The target is a polymerase nucleotidyl transferase domain-containing protein from unclassified Bacteroidota, possibly a single domain of it.

Target sequence: MSKLSLPNLPHAQLTSFCDRRGILELAIFGSAVRGELRPDSDLDVLVSFEPDRSVSLLDLAEMELEMEEICGREVEIVTHRAVEASENTIRRKEILESAQPIIQRSAREC

Starting nanobody, numbered sequentially: EVQLVESGGGLVQAGGSLRLSCVASGIKSKRPYMAWYRQPPGNERDWVATILNDLTEYADSVKGRFTVSRDNAKNTLYLQMNSLEPEDTATYYCWDLRHKIWGQGTLVTVSS

The two are predicted to dock like this:
Amino acid sequence: MSKLSLPNLPHAQLTSFCDRRGILELAIFGSAVRGELRPDSDLDVLVSFEPDRSVSLLDLAEMELEMEEICGREVEIVTHRAVEASENTIRRKEILESAQPIIQRSAREC
Amino acid sequence: EVQLVESGGGLVQAGGSLRLSCVASGIKSKRPYMAWYRQPPGNERDWVATILNDLTEYADSVKGRFTVSRDNAKNTLYLQMNSLEPEDTATYYCWDLRHKIWGQGTLVTVSS
């Protein structure tokens, strides 16, 4: 399985993004993990937010657009909460088992 | 060039219904980021509803009465407004977050 073969992903900018947005873990899944990422493919990311963080859909849309600017391609964000709440148990399992973390932060805020 | 055209506004009695449309042209992304806002007379624009992929979210004041939906084949965003109240009177705008473009707006007047 191809790991993170995204050489144009600026780790420092993504870390700063996660800090600003209260994201504890940012992981990739889908075609990027399978080594199938094409130049016109979206980047599928799974995010886990700090506990107690309230995130609106408009916030998610803004985050997707900010990540697109950072990463140079369209990004689809799926939240860990939404995956766990999904009635599609097959998709839920596939996402959670295949996701590859690329940014991880402590749950404690300092 | 991205353009947004709202339609479907008009005068309606309290308790009535209207369906607004927002036709988007010039969109090249498969992930449109669109929302409905409204501007009551003499006030600032307030958020009404957002749709992102299959997910929807509503302002508390319209939840249960308004439904946002999208027809991706037509690049059209809809707002179904039921059980309208005089407080719903506003110019309704469609917003494209990616391009930071507003439509021209469509006026909804709800009379008591």

All structures and binding changes here were predicted and scored by computer, with nothing measured in the lab.

## Round 1: Y33S + R98I

The nanobody received Y33S in CDR1 and R98I in CDR3, and the result was a large predicted loss. Y33 had lain against A61, E64 and L65 on a target helix, hydrogen bonding to E64. R98 had touched the target's L65 and formed salt bridges with E68 and E74. The variant could not be placed reliably, so its contacts are unknown. Giving up an aromatic ring and a positive charge together probably removed too much, and the starting design remained the template.

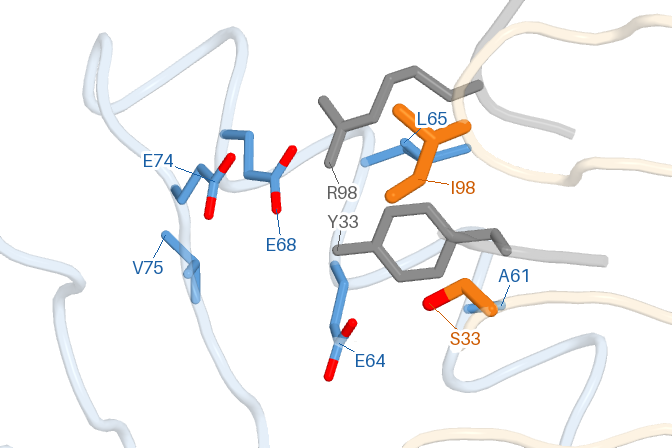
Y33S + R98I near target residues A61, E64, L65, E68 and E74, with old side chains in gray, new ones in orange and the target's residues in blue. Throughout, dashed lines are the polar contacts of just the one model drawn; a bond that most other predictions lack is treated as absent in the text.

## Round 2: S29T + L55V

Pairing S29T in CDR1 with L55V in CDR2 gave a design that was inferior by the score. Threonine kept serine's hydrogen bond to the target's E74, and valine still touched the target's L57, as leucine had. Those preserved contacts do not explain the loss. Neither mutation was kept.

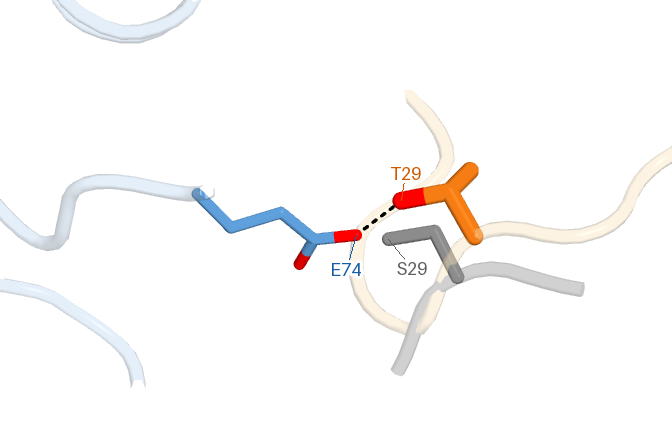
S29T beside the target's E74.

## Round 3: Y33R + T56I

Y33R in CDR1, together with T56I in CDR2, produced a predicted gain. Arginine retained tyrosine's packing against the target's A61, E64 and L65, turned the hydrogen bond with E64 into a salt bridge, and added a hydrogen bond to the backbone of V75. Nanobody residue 56 only grazed the target's L57 before and after.

Elsewhere, the nanobody's S29 lost its bond to E74, and its L97 shifted from E62 and L65 toward L58. Arginine is the likelier source of the gain, since its long stem can cover a greasy surface while its tip meets an acid, but the mutations were not separated. Both entered the template.

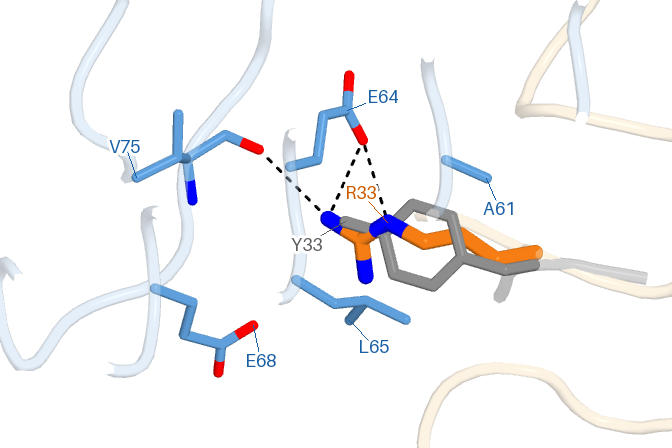
Y33R among the target's A61, E64, L65, E68 and V75.

## Round 4: L55R

On its own, L55R in CDR2 was superior by the score. Arginine lay against the target's L57 just as leucine had. The differences appeared nearby: the nanobody's L52 picked up contacts with the target's L57 and E64, while R33 gave up its bond to the V75 backbone. A better-seated CDR2, or extra positive charge facing an acidic surface, could account for the gain. R55 was carried forward.

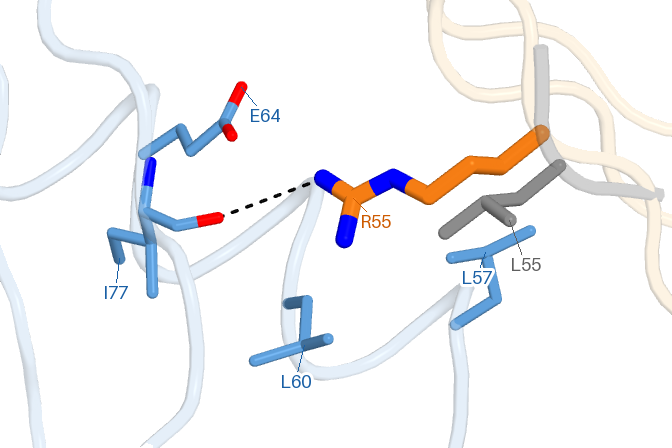
L55R with target residues L57, L60, E64 and I77.

## Round 5: L52Y + E57T

Two CDR2 mutations, L52Y + E57T, brought a steep predicted loss. In the template, L52 nestled among the target's L57, L60, A61 and E64. The nanobody's E57 rested on the target's S56 and L57 and hydrogen bonded to the L57 backbone. No dependable binding pose emerged for the variant. Tyrosine may have fitted the leucine's site poorly, or threonine may have been too short to reach the backbone. The template stayed as it was.

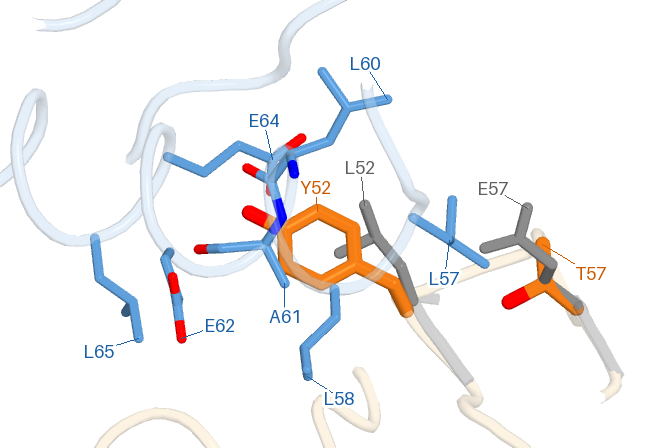
L52Y + E57T laid onto the earlier design's pose, near the target's L57, L58, L60, A61, E64 and L65.

## Round 6: R33Y + R55V

With R33Y in CDR1 and R55V in CDR2, the design was far inferior by the score. The template's R33 had salt bridges to the target's E64 and E74. Tyrosine still covered A61 and L65 and hydrogen bonded to E64, but could not replace those charge pairs. Valine preserved contact with the target's L57.

The nanobody's R31 traded the target's E76 for D42 and E74, S29 regained E74, and L97 slipped off A61. The new polar contacts apparently could not make up for losing both arginines, and the pair was discarded.

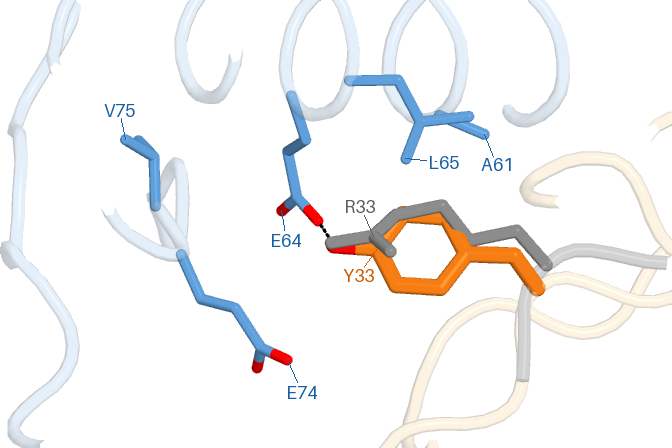
R33Y beside the target's A61, E64, L65, E74 and V75.

## Round 7: R31Y + R33M

A predicted loss followed R31Y + R33M, both in CDR1. R31 had formed salt bridges with the target's E64 and E76, whereas tyrosine hydrogen bonded to E64 and leaned on E76. Methionine reproduced R33's packing on A61 and L65 without its salt bridges. The nanobody's R98 gained packing against E74, and L97 lost A61. Much of the surface stayed covered, which suggests that the missing charges mattered. The template was unchanged.

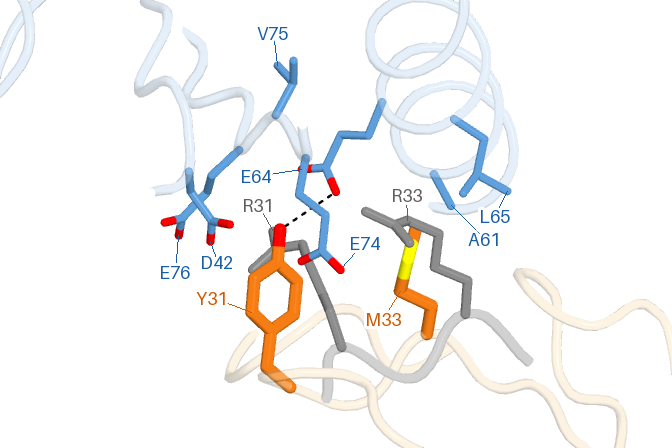
R31Y + R33M with the target's D42, A61, E64, L65, E74 and E76.

## Round 8: R33M + E57S

Combining R33M with E57S in CDR2 caused a large predicted loss. Methionine again touched the target's A61 and L65 but lacked the bridges to E64 and E74, and the nanobody's L97 again left A61. Serine still touched the target's L57, but lost glutamate's backbone hydrogen bond and its contact with S56.

The steeper drop than in round 7 hints that the glutamate's reach was valuable, although that round also differed at position 31. Both mutations were dropped.

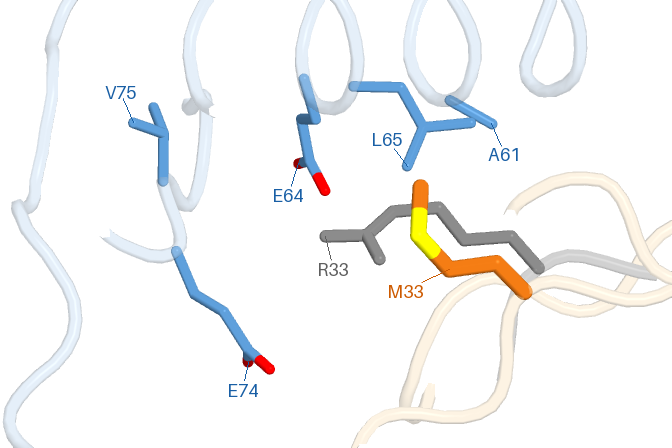
R33M facing the target's A61, E64, L65, E74 and V75.

## Round 9: R33N + L52H

R33N in CDR1 plus L52H in CDR2 proved much inferior by the score. The short, neutral asparagine only brushed the target's A61 and L65 and made no salt bridges. Histidine kept leucine's contacts with the target's L57 and A61 and hydrogen bonded to E64, but no longer touched L60. The nanobody's R31 also lost its bridge to E64. One new hydrogen bond seems to have been poor compensation for less packing and charge pairing, and the template stood.

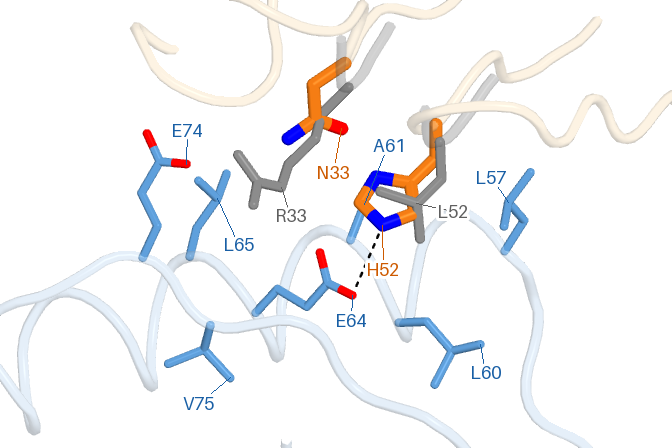
R33N + L52H near the target's L57, L60, A61, E64, L65 and E74.

## Round 10: D54Y

The single CDR2 mutation D54Y registered a predicted loss. Aspartate had no consistent contact with the target, and tyrosine made only glancing contact with its E76. Meanwhile, the nanobody's R33 lost its salt bridge to E74. The ring thus added little and may have disturbed a useful interaction nearby. It was not adopted in this round.

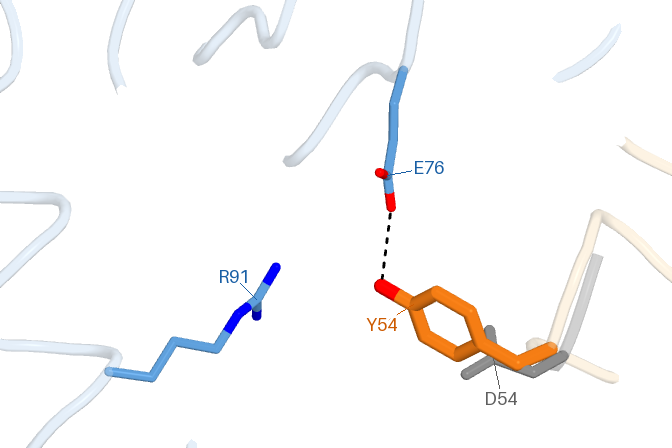
D54Y near the target's E76 and R91.

## Round 11: R31D + R55G

R31D in CDR1 and R55G in CDR2 left the design far inferior by the score. R31 had paired with the target's E64 and E76, and R55 had rested on its L57. The variant's pose was too uncertain to read. Aspartate would be expected to repel those glutamates, while glycine removes a side chain and can loosen a loop. Either could have contributed, and the template kept both arginines.

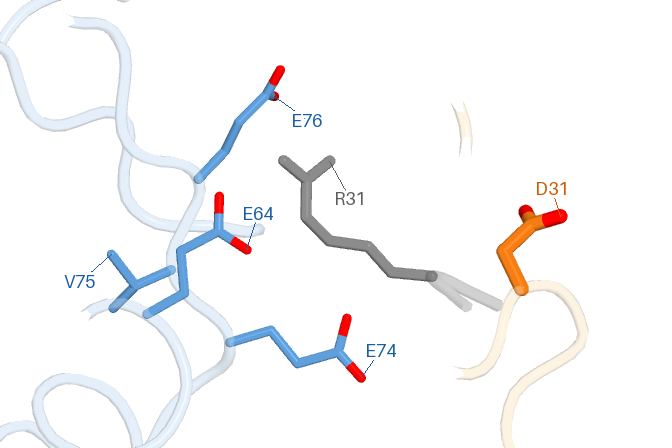
R31D by the target's E64, E74, V75 and E76.

## Round 12: D54Y + L97V

D54Y in CDR2, now accompanied by L97V in CDR3, yielded a predicted gain. Tyrosine once more just skimmed the target's E76. Leucine 97 had touched the target's L58 and A61, while the smaller valine settled against A61, E62 and L65. The nanobody's R31 exchanged its bridge to E64 for one to D42.

Because D54Y alone had been inferior on the same template, the improvement points to L97V, at least alongside Y54. A compact side chain may fit this stretch of helix more closely. Both mutations joined the template.

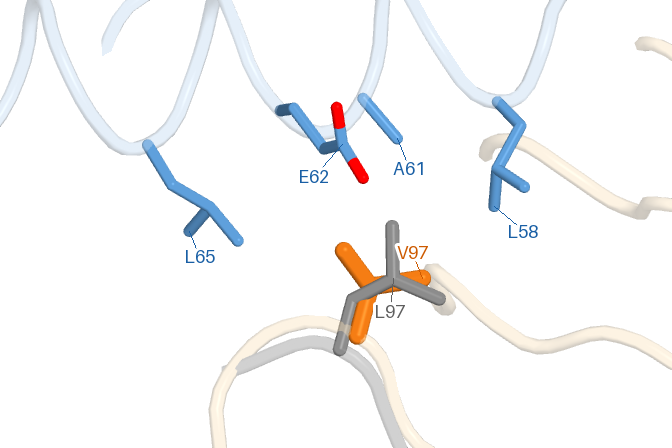
L97V against the target's L58, A61, E62 and L65.

## Round 13: R33V

Making R33V alone in CDR1 led to a large predicted loss. Valine touched only the target's A61, giving up arginine's packing on L65 and its salt bridges with E64 and E74. The nanobody's V97 also moved off A61 and E62 toward L58. This isolated change showed how much the template depended on R33, probably for both its length and its charge, so arginine stayed.

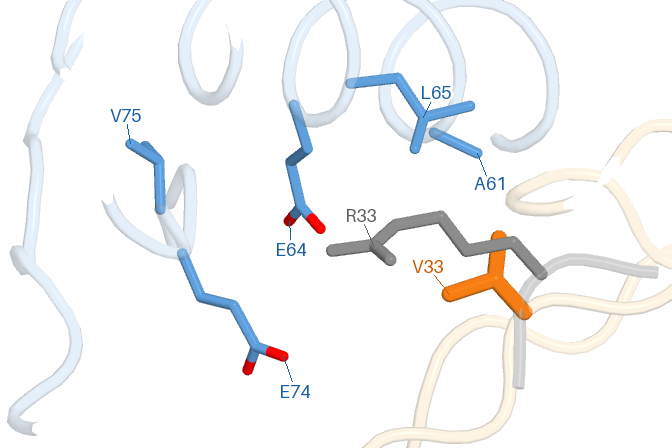
R33V with target residues A61, E64, L65, E74 and V75.

## Round 14: V97I

V97I in CDR3 came out inferior by the score. Valine had contacted the target's A61, E62 and L65, but isoleucine sat against L58 and A61, as leucine had before round 12. The nanobody's R33 lost its bridge to E74 while gaining a bond to the V75 backbone, and R55 lost a bridge it had by then formed with E64. One extra carbon may have been enough to shift the fit. Valine was retained.

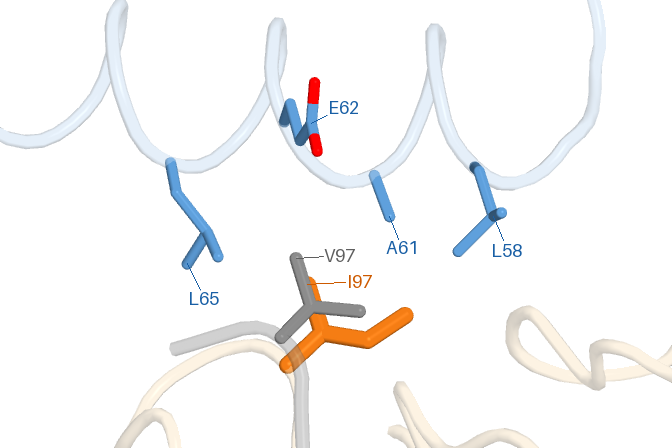
V97I beside the target's L58, A61, E62 and L65.

## Round 15: L52F + E57D

The CDR2 pair L52F + E57D gave a heavy predicted loss. Phenylalanine touched the same target residues as leucine: L57, L60, A61 and E64. Aspartate stayed against the target's L57 but lost S56 and the backbone hydrogen bond, despite carrying the same charge as glutamate. The nanobody's R33 and R55 also lost their bridges to E74 and E64, respectively. The shorter acid, the bulkier ring or both may have unsettled the interface, and neither was kept.

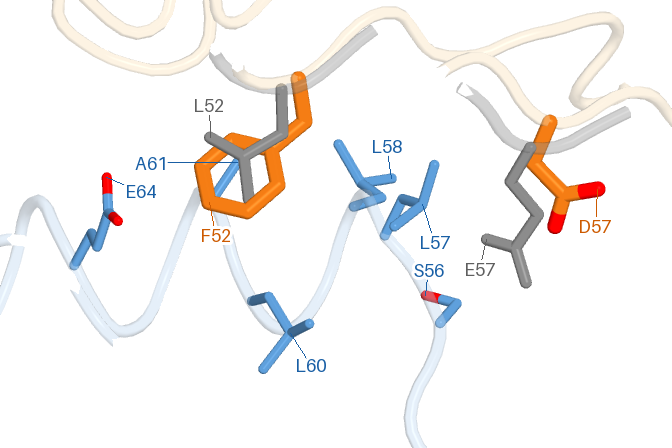
L52F + E57D near the target's S56, L57, L60, A61 and E64.

## Round 16: S29D + R33Y

S29D + R33Y, both in CDR1, was inferior by the score. Serine had only lightly touched the target's E74, and aspartate put a like charge close to it. Tyrosine packed on A61, E64 and L65, but offered a hydrogen bond to E64 in place of arginine's salt bridges. The nanobody's R31 lost packing on E76 and bonded to the V75 backbone, while V97 slid from A61 and E62 to L58. Both mutations plausibly worsened the charge match, and the template was unchanged.

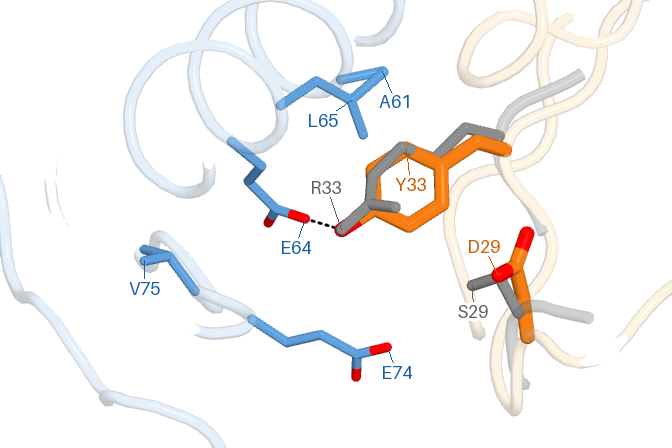
S29D + R33Y with the target's A61, E64, L65, E74 and V75.

## What the predictions favor

The best design was the template from round 12, carrying Y33R + D54Y + L55R + T56I + L97V. It was far superior to the start by the score, and its interface was predicted with confidence.

Final sequence: EVQLVESGGGLVQAGGSLRLSCVASGIKSKRPRMAWYRQPPGNERDWVATILNYRIEYADSVKGRFTVSRDNAKNTLYLQMNSLEPEDTATYYCWDVRHKIWGQGTLVTVSS

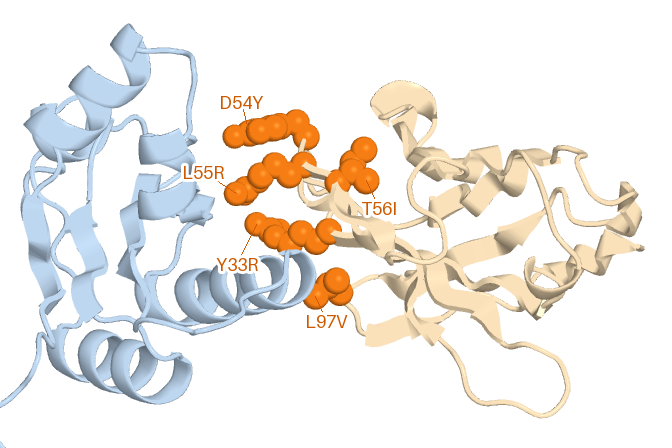
The whole final complex, with the target in pale blue, the nanobody in pale orange and side chains that differ from the start as orange spheres.

The target presented a hydrophobic helical face, made of L57, L58, L60, A61 and L65, bordered by acids. For the acids, the predictions favor long, positively charged side chains. The nanobody's R33 covered A61 and L65 while bridging to E64 and E74, and every variant that replaced it was inferior. R31 paired with D42, E74 and E76, and R98 with E68. R55 touched L57, bridged to E64 and hydrogen bonded to the I77 backbone.

For the hydrophobic face, they favor modestly sized side chains. The nanobody's L52 sat among L57, L60, A61 and E64, with T50 against L57 and L58, and valine suited position 97 better than leucine or isoleucine. The nanobody's E57 was an acid that appeared useful, probably because it could reach the backbone of the target's L57. Y54 and I56 were carried along without evidence that either helped by itself.

The predictions argue against stripping out the arginines or enlarging residue 97. They also caution against rings at position 52, shorter side chains at 57 and acids at 29 or 31, though those changes were only ever tried alongside another mutation.